# Designing a minibinder against the UPF0173 metal-dependent hydrolase AOG55_06830

Target sequence: MIKIKWLSHACWLIDFGDLRIIIDPFLTGNPKAPVRADEIKDVKYVLVTHNHFDHINDAFKIARNNNAKVIGIYELTMYPDKDGFPDENIIGMNKGSLSDLGDISIGMVNAVHSGNESGFIIRKNGVTIYHAGDTAFFGDMKYIKEFYHPDIAMLPIGGFYTMGPMEAARAAELIGAKITFPMHYGTFPAIDADPKKFKELSDKYTKVVILNPGDEYTL

Starting binder: GEELDRELDRLVREALEKLVEYAGGNLSLRHNVPMLADLYGAPDDVAERALYVLPNMRFIARLIAHVAPGTEAELERLFARIEAAAEEARRRQQ

All structures and binding outcomes here are computed, not measured.

## Variant 1

**Problem.** Y52, in the binder's third helix, lies against the target's G29, N30 and P31 loop. With Y52→P, how would the binder fare relative to the reference, the best design so far?

**Solution.** Likely worse. The model cannot place the complex reliably. Proline removes the aromatic ring and a backbone NH, so it probably both uncovers the loop and strains the helix.

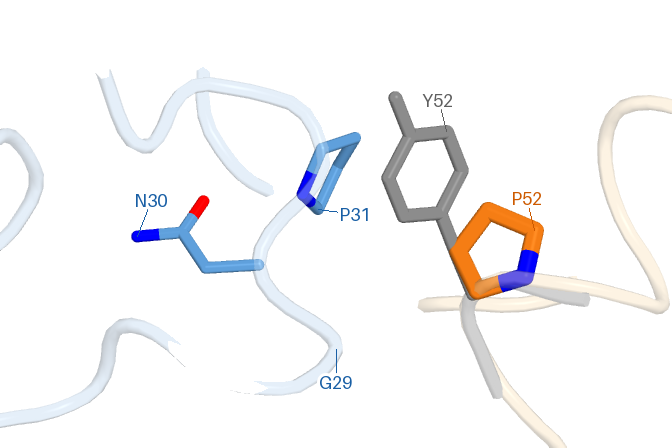
Y52→P beside target G29, N30 and P31, with the old side chain gray, the new one orange and target residues blue. Only one of the repeated predictions is pictured each time, with dashes for its possible hydrogen bonds; the description keeps to bonds found in a majority of the models.

## Variant 2

**Problem.** The binder's L36, in the second helix, touches target F53, and its R62, in the third, forms a salt bridge with target D81. Is L36→I + R62→N favourable or unfavourable for binding?

**Solution.** Unfavourable, by prediction, and no dependable binding mode emerges. Asparagine is too short and neutral to replace the salt bridge, while isoleucine branches near the backbone and may fit F53 poorly. Either could be responsible.

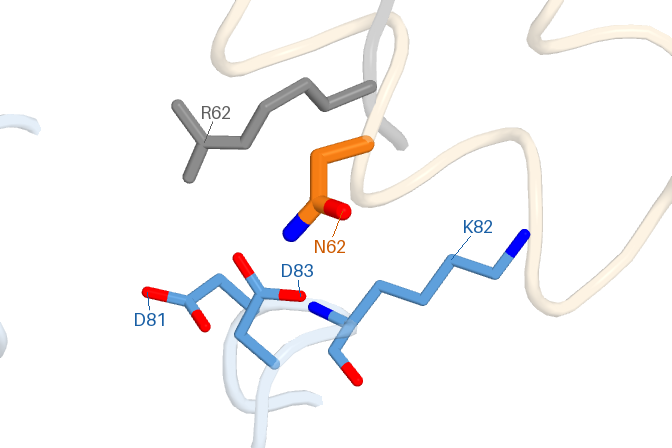
R62→N with target D81, K82 and D83.

## Variant 3

**Problem.** Binder Y52 covers the target's G29–P31 loop, and binder F59, also in the third helix, nestles among target F53, I56, N57 and Y79. Does Y52→F + F59→L strengthen or weaken the complex?

**Solution.** It is predicted to weaken it greatly, leaving the docking uncertain. Leucine may underfill the space that F59 occupies, but the simultaneous loss of the tyrosine hydroxyl could matter too.

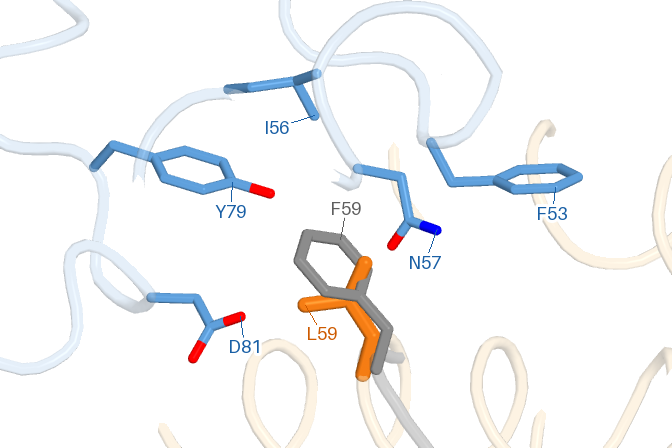
F59→L with target F53, I56, N57, Y79 and D81.

## Variant 4

**Problem.** D38, in the binder's second helix, touches target F188 and A190 and hydrogen-bonds to the A190 backbone. Would the binder bind better or worse after D38→E?

**Solution.** Much worse, apparently: the model finds no trustworthy arrangement. The charge is unchanged, which suggests that reach matters. An extra methylene may push the carboxylate past its backbone partner.

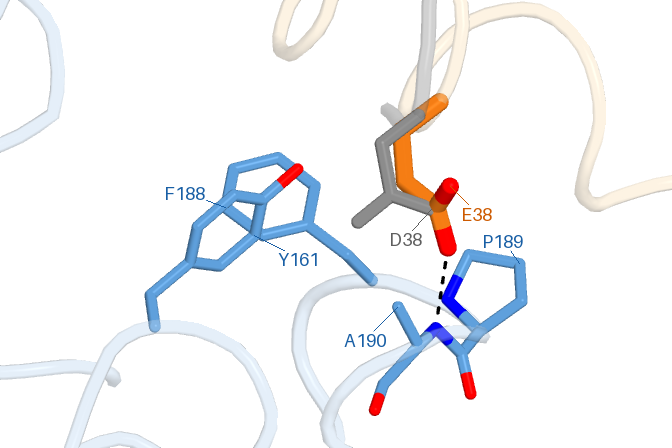
D38→E with target Y161, F188, P189 and A190.

## Variant 5

**Problem.** Binder F59 meets target F53, I56, N57 and Y79, and one turn along, binder L63 meets target Y79 and D81. F59→M + L63→N: keep or toss?

**Solution.** Toss; predicted binding worsens sharply, and the binder's placement becomes unreliable. A flexible methionine and a short, polar asparagine probably offer less well-shaped nonpolar surface around Y79, though their effects cannot be separated.

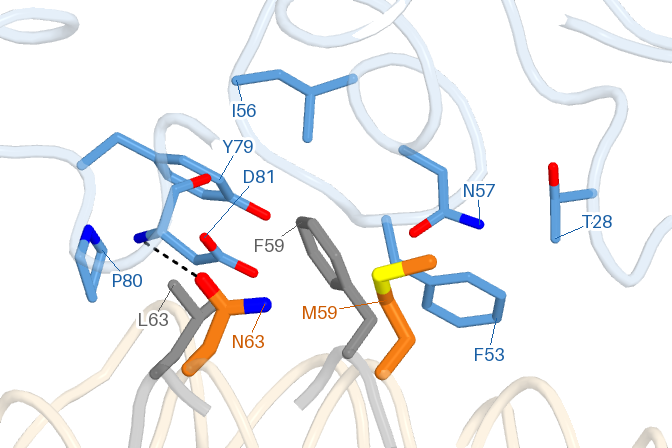
F59→M + L63→N with target residues including F53, I56, N57, Y79 and D81.

## Variant 6

**Problem.** N32, in the binder's second helix, touches target F53 and hydrogen-bonds to its backbone. How would a binder carrying N32→Q compare with the reference?

**Solution.** Likely better, and this variant becomes the reference. Q32 retains the backbone hydrogen bond and now leans on target H52, while binder L63 picks up target P80. The longer side chain seems to reach H52 without giving up its anchor.

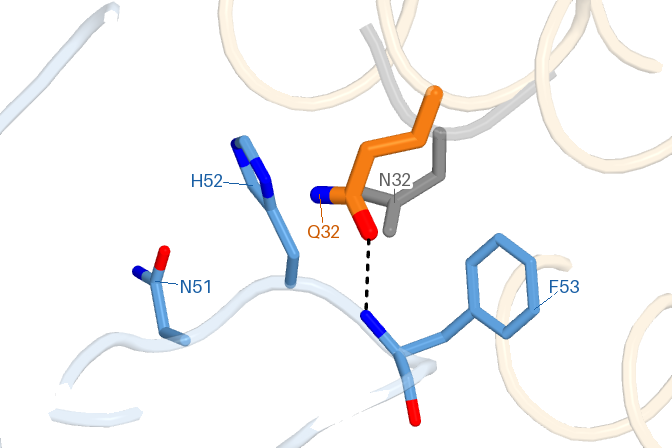
N32→Q with target N51, H52 and F53.

## Variant 7

**Problem.** The ring of binder F59 sits among target F53, I56, N57 and Y79. Is F59→A favourable or unfavourable for binding?

**Solution.** Unfavourable in the model. A59 only grazes N57 and Y79. Binder H31 gains contact with target Y161, but binder D38 loses a hydrogen bond to that tyrosine. This lone mutation isolates the value of F59, whose ring probably fills a hollow that a methyl group leaves empty.

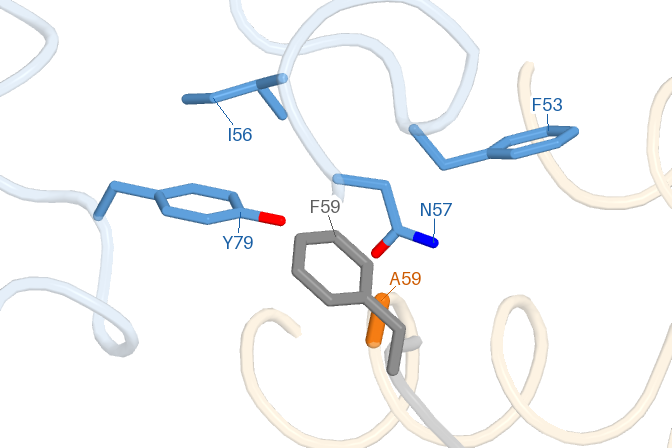
F59→A with target F53, I56, N57 and Y79.

## Variant 8

**Problem.** H31, in the binder's second helix, touches and hydrogen-bonds to target H52. Binder A61, in the third, has no lasting contact with the target. Does H31→Y + A61→G strengthen or weaken the complex?

**Solution.** It strengthens the modelled complex, so both mutations pass into the reference. Y31 rests against H52 without the hydrogen bond, and G61 stays out of contact. A broader ring may suit H52, but the contacts do not clearly explain the gain, and neither mutation is tested alone.

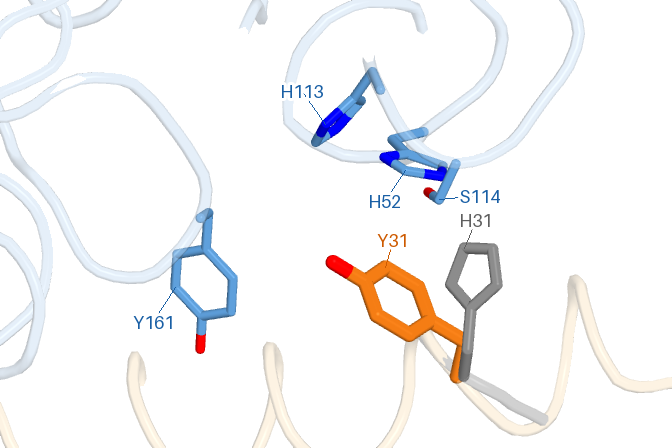
H31→Y with target H52, H113, S114 and Y161.

## Variant 9

**Problem.** In the binder's second helix, S28 makes no persistent target contact and P34 just brushes target Y161. Would binding be better or worse after S28→D + P34→G?

**Solution.** Better, the model predicts, and the pair is carried forward. D28 hydrogen-bonds to target H52, while G34 still only skims Y161. Binder Y31 gains target Y161 and binder M35 gains H52, although binder Y52 leaves target G29. The carboxylate suits a histidine partner, and removing proline may let the helix settle; either could account for the improvement.

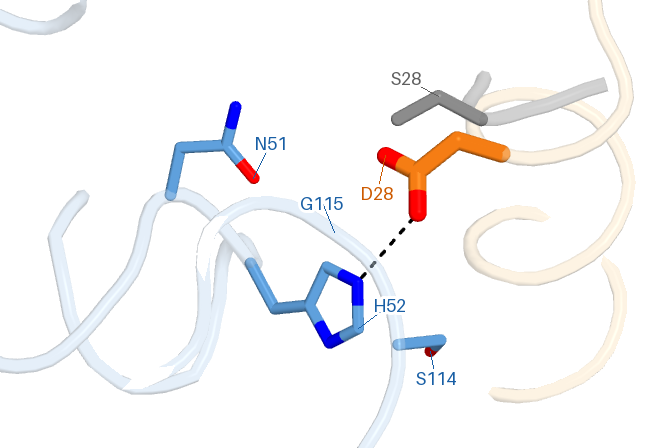
S28→D with target N51, H52, S114 and G115.

## Variant 10

**Problem.** Binder Q32 lies against target H52 and hydrogen-bonds to the backbone of target F53. Q32→E: keep or toss?

**Solution.** Either; predicted binding is about the same, so Q32 stays. E32 preserves both interactions and also touches F53, and binder Y52 regains target G29. However, binder D28 loses its hydrogen bond to H52, and binder D38 lets go of target A190. Gains and losses may cancel. Taken with N32→Q, this suggests that length matters more than charge here.

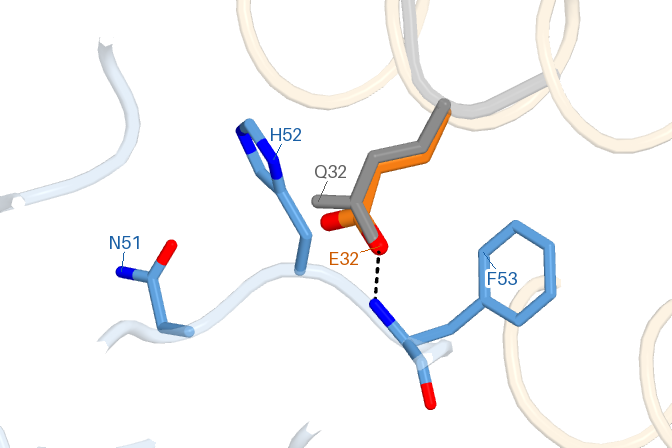
Q32→E with target N51, H52 and F53.

## Variant 11

**Problem.** Binder L36 contacts target F53, and P55, in the binder's third helix, rests on target T28. Were the binder to carry L36→F + P55→A, how would it fare against the reference?

**Solution.** Likely worse. F36 still meets F53, but A55 makes only glancing contact with target T28 and G29. Binder Y52 regains G29, yet binder M35 and I60 lose target H52 and F53 respectively, and binder N56 loses its hydrogen bond to target N57. Crowding by the new ring, looser support at T28, or both may shift the fit.

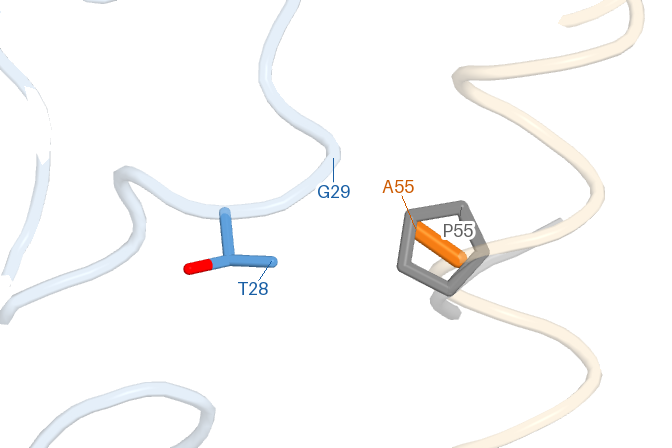
P55→A with target T28 and G29.

## Variant 12

**Problem.** Binder V33 lies in the second helix and has no regular contact with the target. Is V33→P favourable or unfavourable for binding?

**Solution.** Strongly unfavourable, by prediction, with no convincing docked structure. Lost side-chain contacts cannot explain this. Proline probably distorts the helix that presents binder Y31, Q32 and M35 to the target.

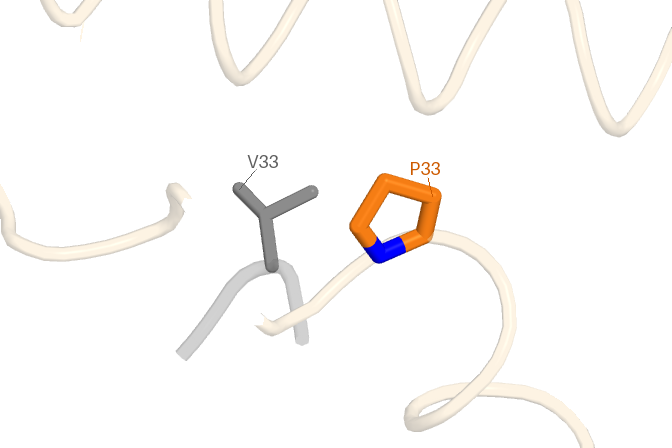
V33→P laid onto the earlier design's pose, with no target residue close enough to draw.

## Variant 13

**Problem.** N56, in the binder's third helix, touches target F53 and hydrogen-bonds to target N57 and the backbone of target G29. Does N56→Q strengthen or weaken the complex?

**Solution.** It weakens the computed complex substantially. Q56 keeps F53 and N57, adds target F26, and moves its backbone hydrogen bond from G29 to target T28. These contacts alone do not explain so large a drop. The longer amide may fit awkwardly in a space suited to asparagine.

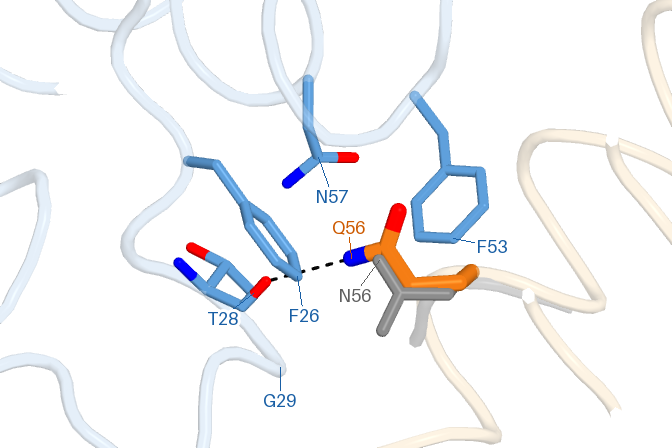
N56→Q with target F26, T28, G29, F53 and N57.

## Variant 14

**Problem.** Binder Y31 lies against target H52 and Y161, and binder L63 against target Y79. Would the binder bind better or worse after Y31→F + L63→Q?

**Solution.** Neither; it is expected to be similar, and the reference stands. F31 keeps both partners, suggesting that the ring matters more than the hydroxyl. Q63 still touches Y79 and adds a hydrogen bond to the backbone of target D81, while binder Y52 recovers target G29. Both mutations seem tolerated, though opposing effects could cancel.

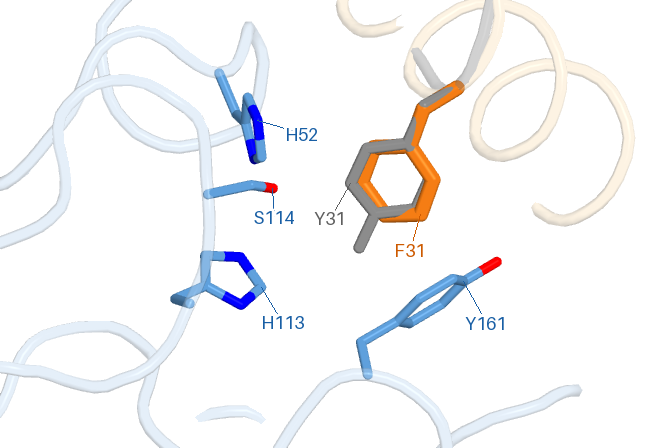
Y31→F with target H52, H113, S114 and Y161.

## Variant 15

**Problem.** M35, in the binder's second helix, contacts target H52, F53 and Y161. Binder D38 touches target A190 and hydrogen-bonds to its backbone and to Y161. M35→F + D38→F: keep or toss?

**Solution.** Toss; modelled binding worsens greatly. F35 retains F53 and Y161 but loses H52. F38 touches target F160 and A190 but cannot make the aspartate's hydrogen bonds. The surroundings shift too: binder Y31 reaches target S114 and binder Y52 reaches target F188, while binder D28 loses its bond to H52 and binder L39 leaves target P31. The added bulk and lost polar anchoring may both contribute.

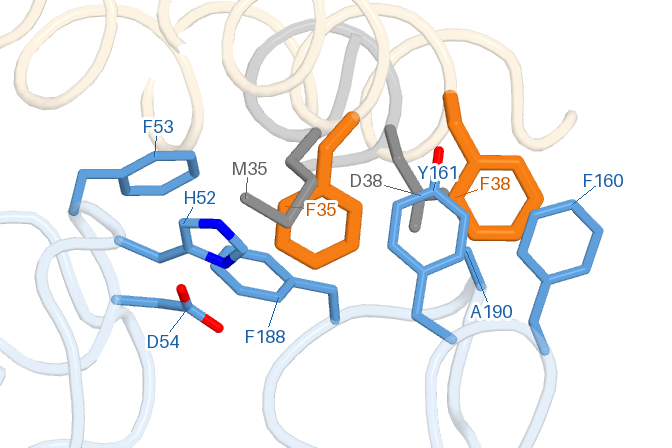
M35→F + D38→F with target residues including H52, F53, F160, Y161 and A190.

## The best design

Variant 9 is the best overall, carrying S28→D + H31→Y + N32→Q + P34→G + A61→G. It is predicted to bind far better than the starting design, with a confidently modelled interface.

Final binder: GEELDRELDRLVREALEKLVEYAGGNLDLRYQVGMLADLYGAPDDVAERALYVLPNMRFIGRLIAHVAPGTEAELERLFARIEAAAEEARRRQQ

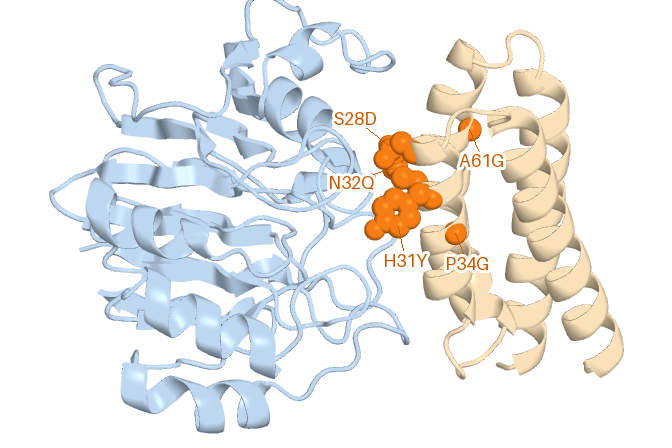
The whole final complex, with the target pale blue, the binder pale orange and side chains that differ from the start as orange spheres.

## What the predictions favour

The target offers mostly loops, centred on H52 and F53. Around H52, the predictions favour a binder with an aromatic ring at 31 and the reach of glutamine or glutamate at 32, along with D28 as a hydrogen-bond partner. The binder's nonpolar M35, L36, F59 and I60 surround target F53, and the large ring at 59 extends to target I56, N57 and Y79.

Short polar side chains are favoured where the binder grips the target's backbone at A190 and G29: aspartate at 38 and asparagine at 56. Around the rim, the best design keeps L39 and Y52 on target P31, P55 on target T28, R62 paired with target D81, and H66 bonded to the backbone of target P80, though evidence for their individual roles is thinner. Binder position 63 appears to accept leucine or glutamine.

The predictions argue against lengthening binder D38 or N56, shrinking F59, putting phenylalanines at both 35 and 38, or introducing proline at helical positions 33 and 52.